Mutations in a nanobody designed against a DUF1318 domain-containing protein

The target was a DUF1318 domain-containing protein from Gammaproteobacteria.

Target sequence: MKKFLVSTFIALLTLSSVTISTASHAQQMTLQQAMDQLQQAKANGWVGEQPNGYLGVVEQTATAQQIAERINEARRQEYTRIAEENDIAVADVELLAGKRAIERSASGHFIKVDGQWRKKP

Starting nanobody, numbered sequentially rather than by an antibody scheme: QVQLVESGGGLVQAGGSLRLSCAASGSITSISLLGWYRQAPGKQREVVATSVSVDSTSYADSVKGRFTISRDNDKNTVDLQMNNLKPEDTADYYCRALELLPGLTFKGYWGQGTQVTVSS

The two are predicted to dock like this:
Amino acid sequence: MKKFLVSTFIALLTLSSVTISTASHAQQMTLQQAMDQLQQAKANGWVGEQPNGYLGVVEQTATAQQIAERINEARRQEYTRIAEENDIAVADVELLAGKRAIERSASGHFIKVDGQWRKKP
Amino acid sequence: QVQLVESGGGLVQAGGSLRLSCAASGSITSISLLGWYRQAPGKQREVVATSVSVDSTSYADSVKGRFTISRDNDKNTVDLQMNNLKPEDTADYYCRALELLPGLTFKGYWGQGTQVTVSS
């Protein structure tokens, strides 16, 4: 069974054949670079998980924004694929994935609760 | 092995109300979509309402404002309150559960259905 690394927080895209176009090498973080930095970014409080299934930026820096942007682009593509495979709305996949991501967040990492960033207990 | 059992269907006059109930015979994780679908004679099965949490629900346009889905994760139930019923609501109604498993895969379940007939 292909248990693709939800442990890397939907970074299941490490193997998902996304050979992508890195059209702006000097200006953009690659998906792999973002995935490699994600755990440290969460530990530093730069990004956090949201109920909508996407990373949010907690500390507004260029690096945090690039990490969130790259990961969220990959998540959106995966959520769309999953929704098609299961004949459900993309929004439902996003919400279910968000619940899982918040559940799996480490103590002390930021999660968004009722519109506010809070450190998970 | 999880089985979904629907109840509450029947015959009702237009403008009336019914409450459908769905109970699971086993455990379903709280990270799951629970929903009600319906199939009228000669038509494709369509979504009526879904719930991914107590506070996150979605409805087909044709039932908004008339139907309310509710779930109880402790009892593994999902109910559909149907108000102001119309003849076009006549259908077999099916409960569905989709459990989110590791790796963003789903394990799915369907009930056997309960008939709702709305007379004019």

All structures and binding effects described here were computed and, however plausible, remain unmeasured predictions.

The first candidate, L104A in the binder's CDR3, had a strongly negative predicted effect. Leu104 had rested against the target's Tyr79, Ile82 and Ala97, whereas the alanine variant could not be placed reliably. This hydrophobic patch probably needed more than a methyl group to cover it. The starting design remained the incumbent.

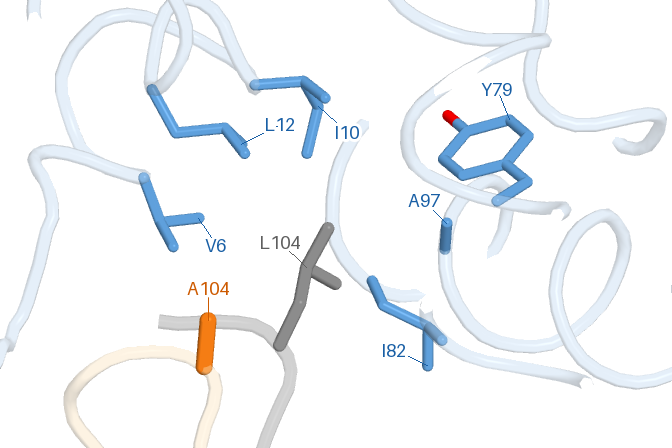
L104A laid onto the earlier pose near target Tyr79, Ile82 and Ala97, with the old side chain gray, the new one orange and target residues blue. These views use one predicted model apiece and draw its polar contacts as dashes; the text follows the consensus of the predictions, so the two can differ.

L101E, also in CDR3, left predicted binding essentially unchanged and was not kept. Leucine and glutamate alike only grazed the target's Arg100, so the new negative charge apparently found no partner.

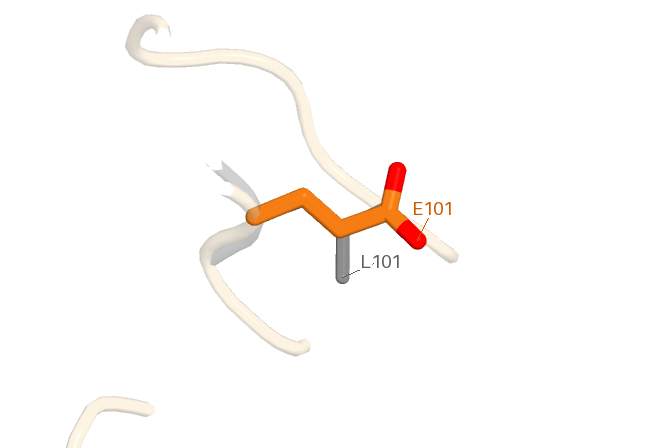
L101E, with no target residue close enough to be drawn.

With F106Q in CDR3, predicted binding was stronger, and this candidate became the incumbent. Phe106 had lain against the target's Ile82, Asn86, Ile88 and Leu96. Gln106 retained Ile82 and hydrogen-bonded to Glu85 and Asn86, suggesting that an amide suited this polar stretch of helix.

Neighboring contacts shifted too. The binder's Tyr37 replaced its Arg96 in bonding to the target's Asn86 backbone, Ser58 bonded to target Asp92, and Ile31 reached target Glu103. The binder's Leu98 and Leu100 lost their packing against target Ile88 and Arg100, respectively.

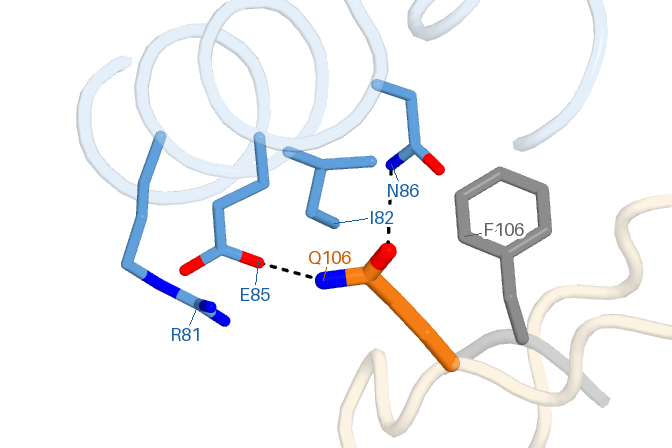
F106Q near target Arg81, Ile82, Glu85 and Asn86, with the old binder laid onto the new pose.

The predicted effect of S58I in CDR2 was neutral, and the incumbent stood. Isoleucine exchanged the serine's hydrogen bond to target Asp92 for simple packing against that residue, so the bond appeared dispensable.

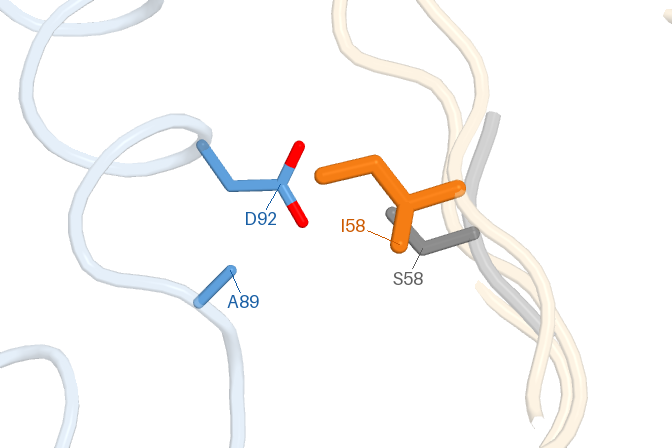
S58I near target Ala89 and Asp92.

R96Q in CDR3 made predicted binding much weaker and was discarded. The binder's Arg96 had still hydrogen-bonded to target Asn86, but glutamine only brushed Asn86 and Ile88. Although it can also donate hydrogen bonds, it probably lacked the reach, and perhaps the charge, needed here.

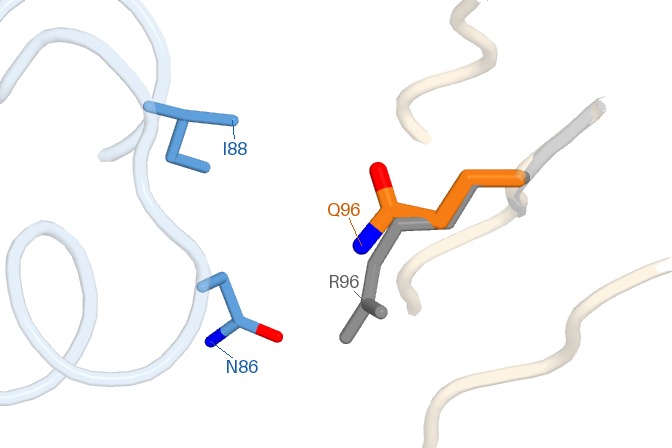
R96Q near target Asn86 and Ile88, with the old binder laid onto the new pose.

S56G in CDR2 made no appreciable difference to predicted binding and was not adopted. Ser56 had been in marginal contact with the target's Asp92 and Leu95, and glycine with Leu95 alone, so there was presumably little to lose.

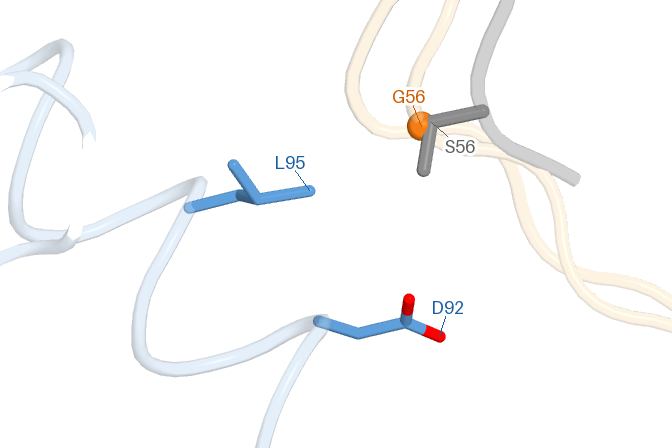
S56G near target Asp92 and Leu95.

For I31L in CDR1, the predicted effect was positive, and the mutation joined F106Q in the incumbent. Ile31 had contacted the target's Lys99, Arg100 and Glu103, while leucine kept only Arg100. The backbone of the binder's Ser30 gained a hydrogen bond to target Lys99, and that of its Leu100 lost one to target Arg100. Removing isoleucine's branch next to the backbone may have let CDR1 settle more favorably.

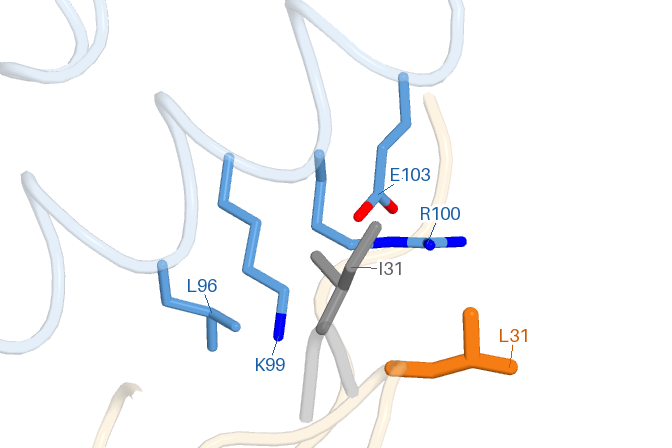
I31L near target Leu96, Lys99, Arg100 and Glu103.

Predicted binding was far weaker with L33Y in CDR1, which was rejected. Leu33 had sat against the target's Asp92 and Leu96, whereas tyrosine met Ile88 and Asp92. The binder's Ser32 picked up target Leu96 and its Arg96 replaced Tyr37 at the target's Asn86 backbone, but Ser30 and Leu31 lost their hold on target Lys99 and Arg100. The ring probably fitted a leucine-shaped space poorly and displaced the loop.

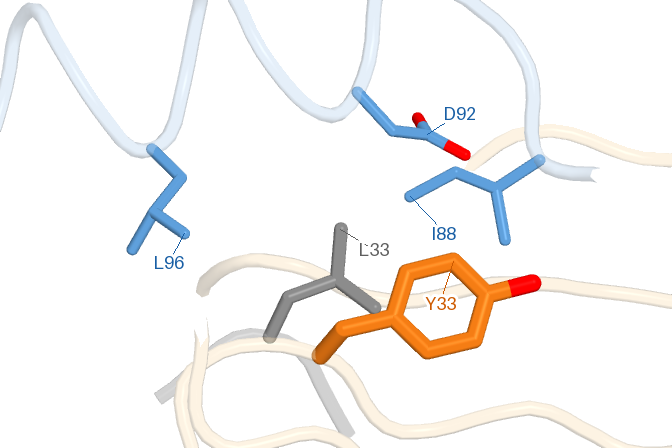
L33Y near target Ile88, Asp92 and Leu96.

L31N had a negligible predicted effect, so leucine stayed. Asparagine preserved the contact with target Arg100 and added a hydrogen bond to it. The position evidently tolerated a polar group, and asparagine, like leucine, has no branch next to the backbone.

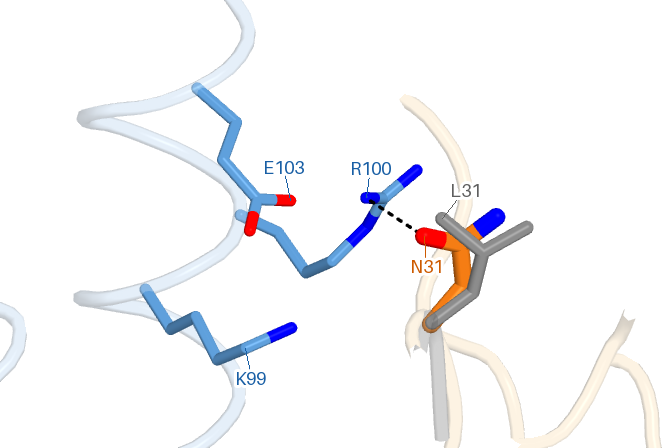
L31N near target Lys99, Arg100 and Glu103.

L100W in CDR3 produced a large negative predicted effect and was dropped. The binder's Leu100 had nestled among the target's Ile82, Leu96 and Ala97, with its backbone hydrogen-bonded to target Arg104. No dependable complex emerged with tryptophan, whose rigid double ring was probably too bulky for the site.

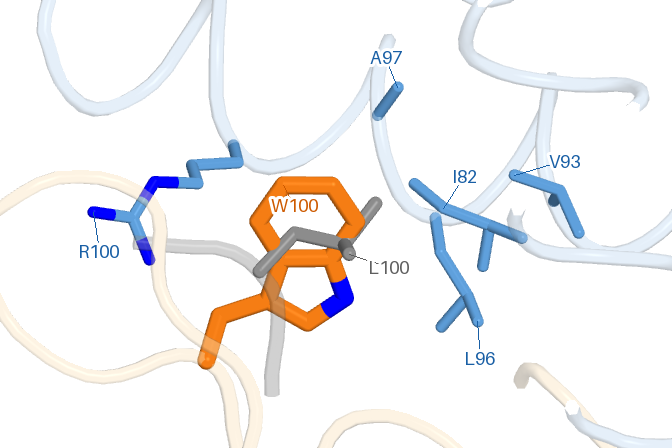
L100W near target Ile82, Val93, Leu96, Ala97 and Arg100.

With L101V, predicted binding was weaker, and the incumbent was retained. Leucine had skimmed target Arg104, and valine skimmed Arg100 instead. The binder's Leu31 gained contacts with target Lys99 and Glu103, and its Leu100 backbone bonded to target Arg100. These contacts did not explain the decline. Since glutamate had been tolerated in the starting design, valine's branching may have constrained the loop.

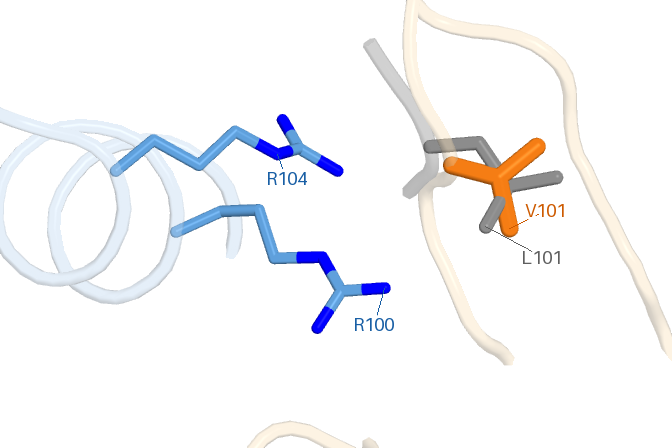
L101V near target Arg100 and Arg104.

The CDR3 mutation L98V weakened predicted binding sharply and was not carried forward. Leu98 had pressed against target Asn86, but the shorter valine made only glancing contact with Asn86 and Leu96. Hydrogen bonds from the binder's Ser30 to target Lys99 and from its Ser58 to target Asp92 also disappeared, suggesting that leucine helped seat the wider interface.

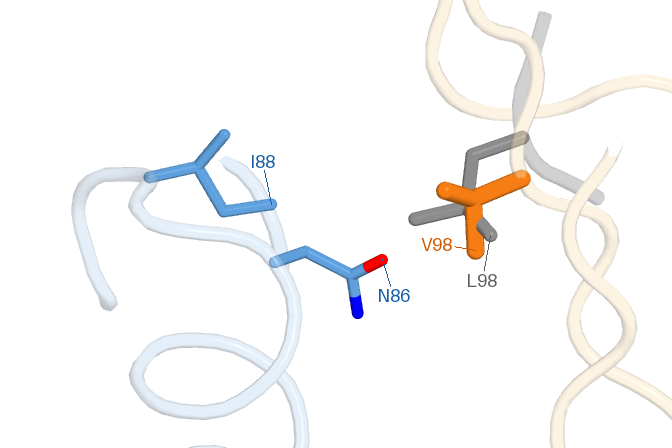
L98V near target Asn86 and Ile88.

Predicted binding held steady with P102A in CDR3, and proline was kept. Its contact with target Arg104 faded to a light touch with alanine, so neither that contact nor the ring's rigidity seemed essential.

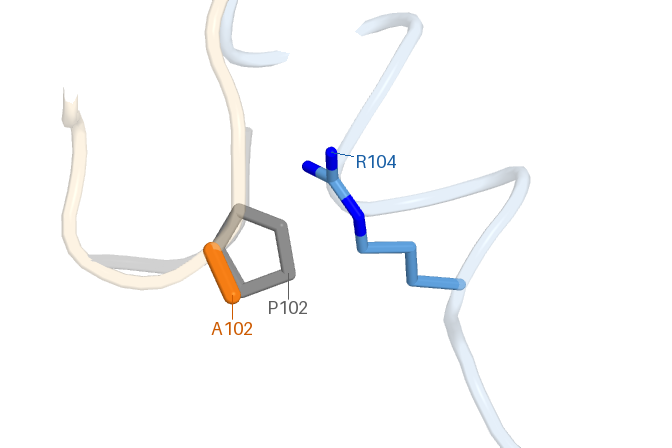
P102A near target Arg104.

The predicted effect of L33D was strongly negative, leaving the incumbent in place. Where leucine had met the target's Asp92 and Leu96, aspartate yielded no trustworthy binding arrangement. It would have removed hydrophobic surface and set a negative charge beside Asp92, both probably unfavorable.

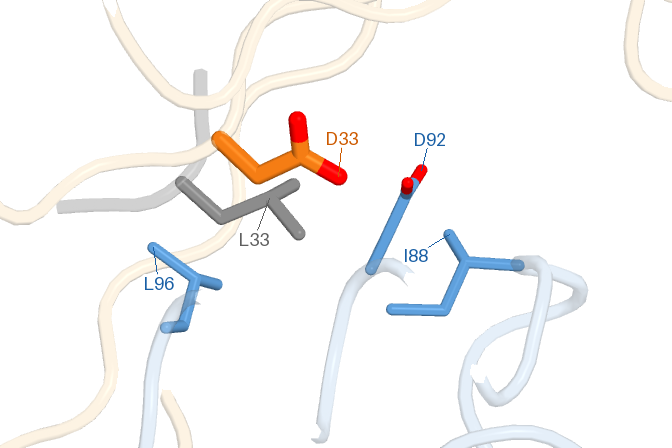
L33D near target Ile88, Asp92 and Leu96.

S30R in CDR1 left predicted binding about level and was not retained. Arginine kept the backbone hydrogen bond to target Lys99 and added a salt bridge to target Glu103. The cost of desolvating and ordering the charged side chains may have offset the new pairing.

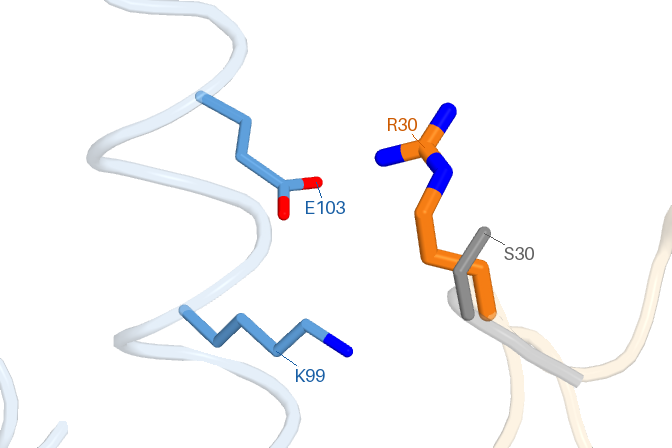
S30R near target Lys99 and Glu103.

L33M gave weaker predicted binding and was set aside. Methionine kept leucine's contact with target Leu96 but traded Asp92 for Ile88. Added contacts, from the binder's Leu31 to target Lys99 and Glu103 and from its Leu98 to target Leu96, did not compensate. The loss was smaller than with tyrosine or aspartate, consistent with a preference for a compact aliphatic side chain.

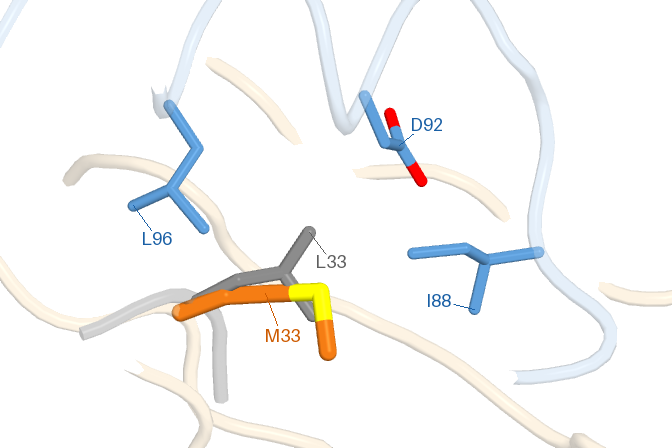
L33M near target Ile88, Asp92 and Leu96.

With L100Y, predicted binding was much weaker, and the incumbent stood. Tyrosine maintained leucine's contacts with target Ile82, Leu96 and Ala97 and also reached Tyr79, but lost the backbone bond to Arg104. The binder's Pro102 came away from target Arg104, and its Leu104 from target Glu78 and Tyr79. As with tryptophan, the ring was probably too large, here apparently dislodging the rest of the loop.

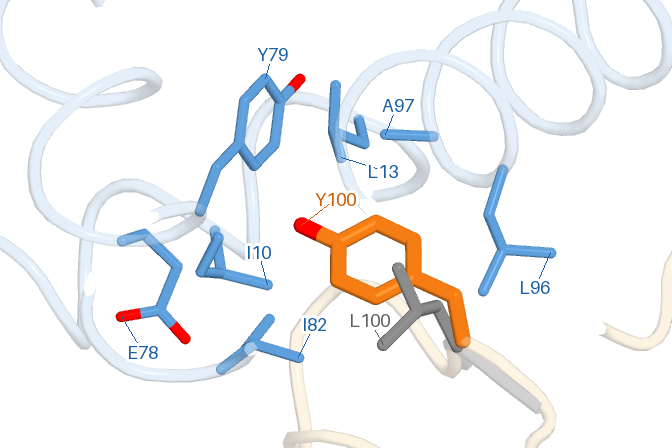
L100Y near target Glu78, Tyr79, Ile82, Leu96 and Ala97, with the old binder laid onto the new pose.

The best design overall carried F106Q and I31L. It had a confidently modelled interface and far stronger predicted binding than the starting nanobody.

Final sequence: QVQLVESGGGLVQAGGSLRLSCAASGSITSLSLLGWYRQAPGKQREVVATSVSVDSTSYADSVKGRFTISRDNDKNTVDLQMNNLKPEDTADYYCRALELLPGLTQKGYWGQGTQVTVSS

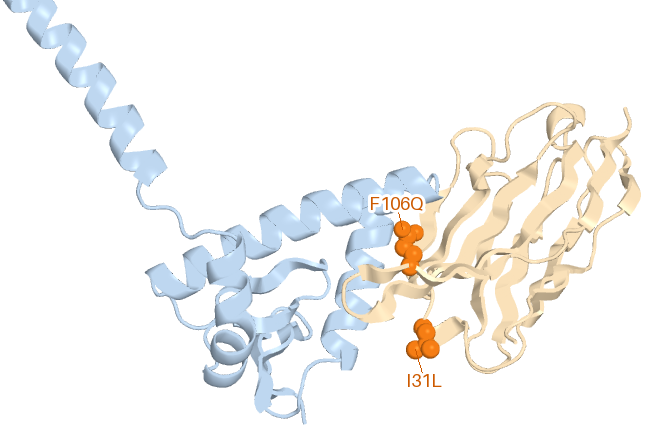
The final complex, with the target pale blue, the binder pale orange and the side chains changed by I31L and F106Q as orange spheres.

The predictions favored a binder that covered the target's helical surface around Tyr79, Ile82, Leu96 and Ala97 with closely fitting aliphatic side chains. Leucine at binder positions 33, 98, 100 and 104 outperformed every replacement tried. The target's polar Glu85 and Asn86 called for hydrogen-bonding partners, with glutamine preferred at binder position 106 and arginine at 96. At binder position 31, beside target Arg100, leucine was preferred to isoleucine, and asparagine served about as well. Binder positions 30, 56, 58 and 102 tolerated the changes tried, and an added salt bridge alone brought no advantage. The predictions argued against aromatic rings at binder positions 33 and 100, aspartate or methionine at 33, shorter side chains at 96, 98 and 104, and valine at 101.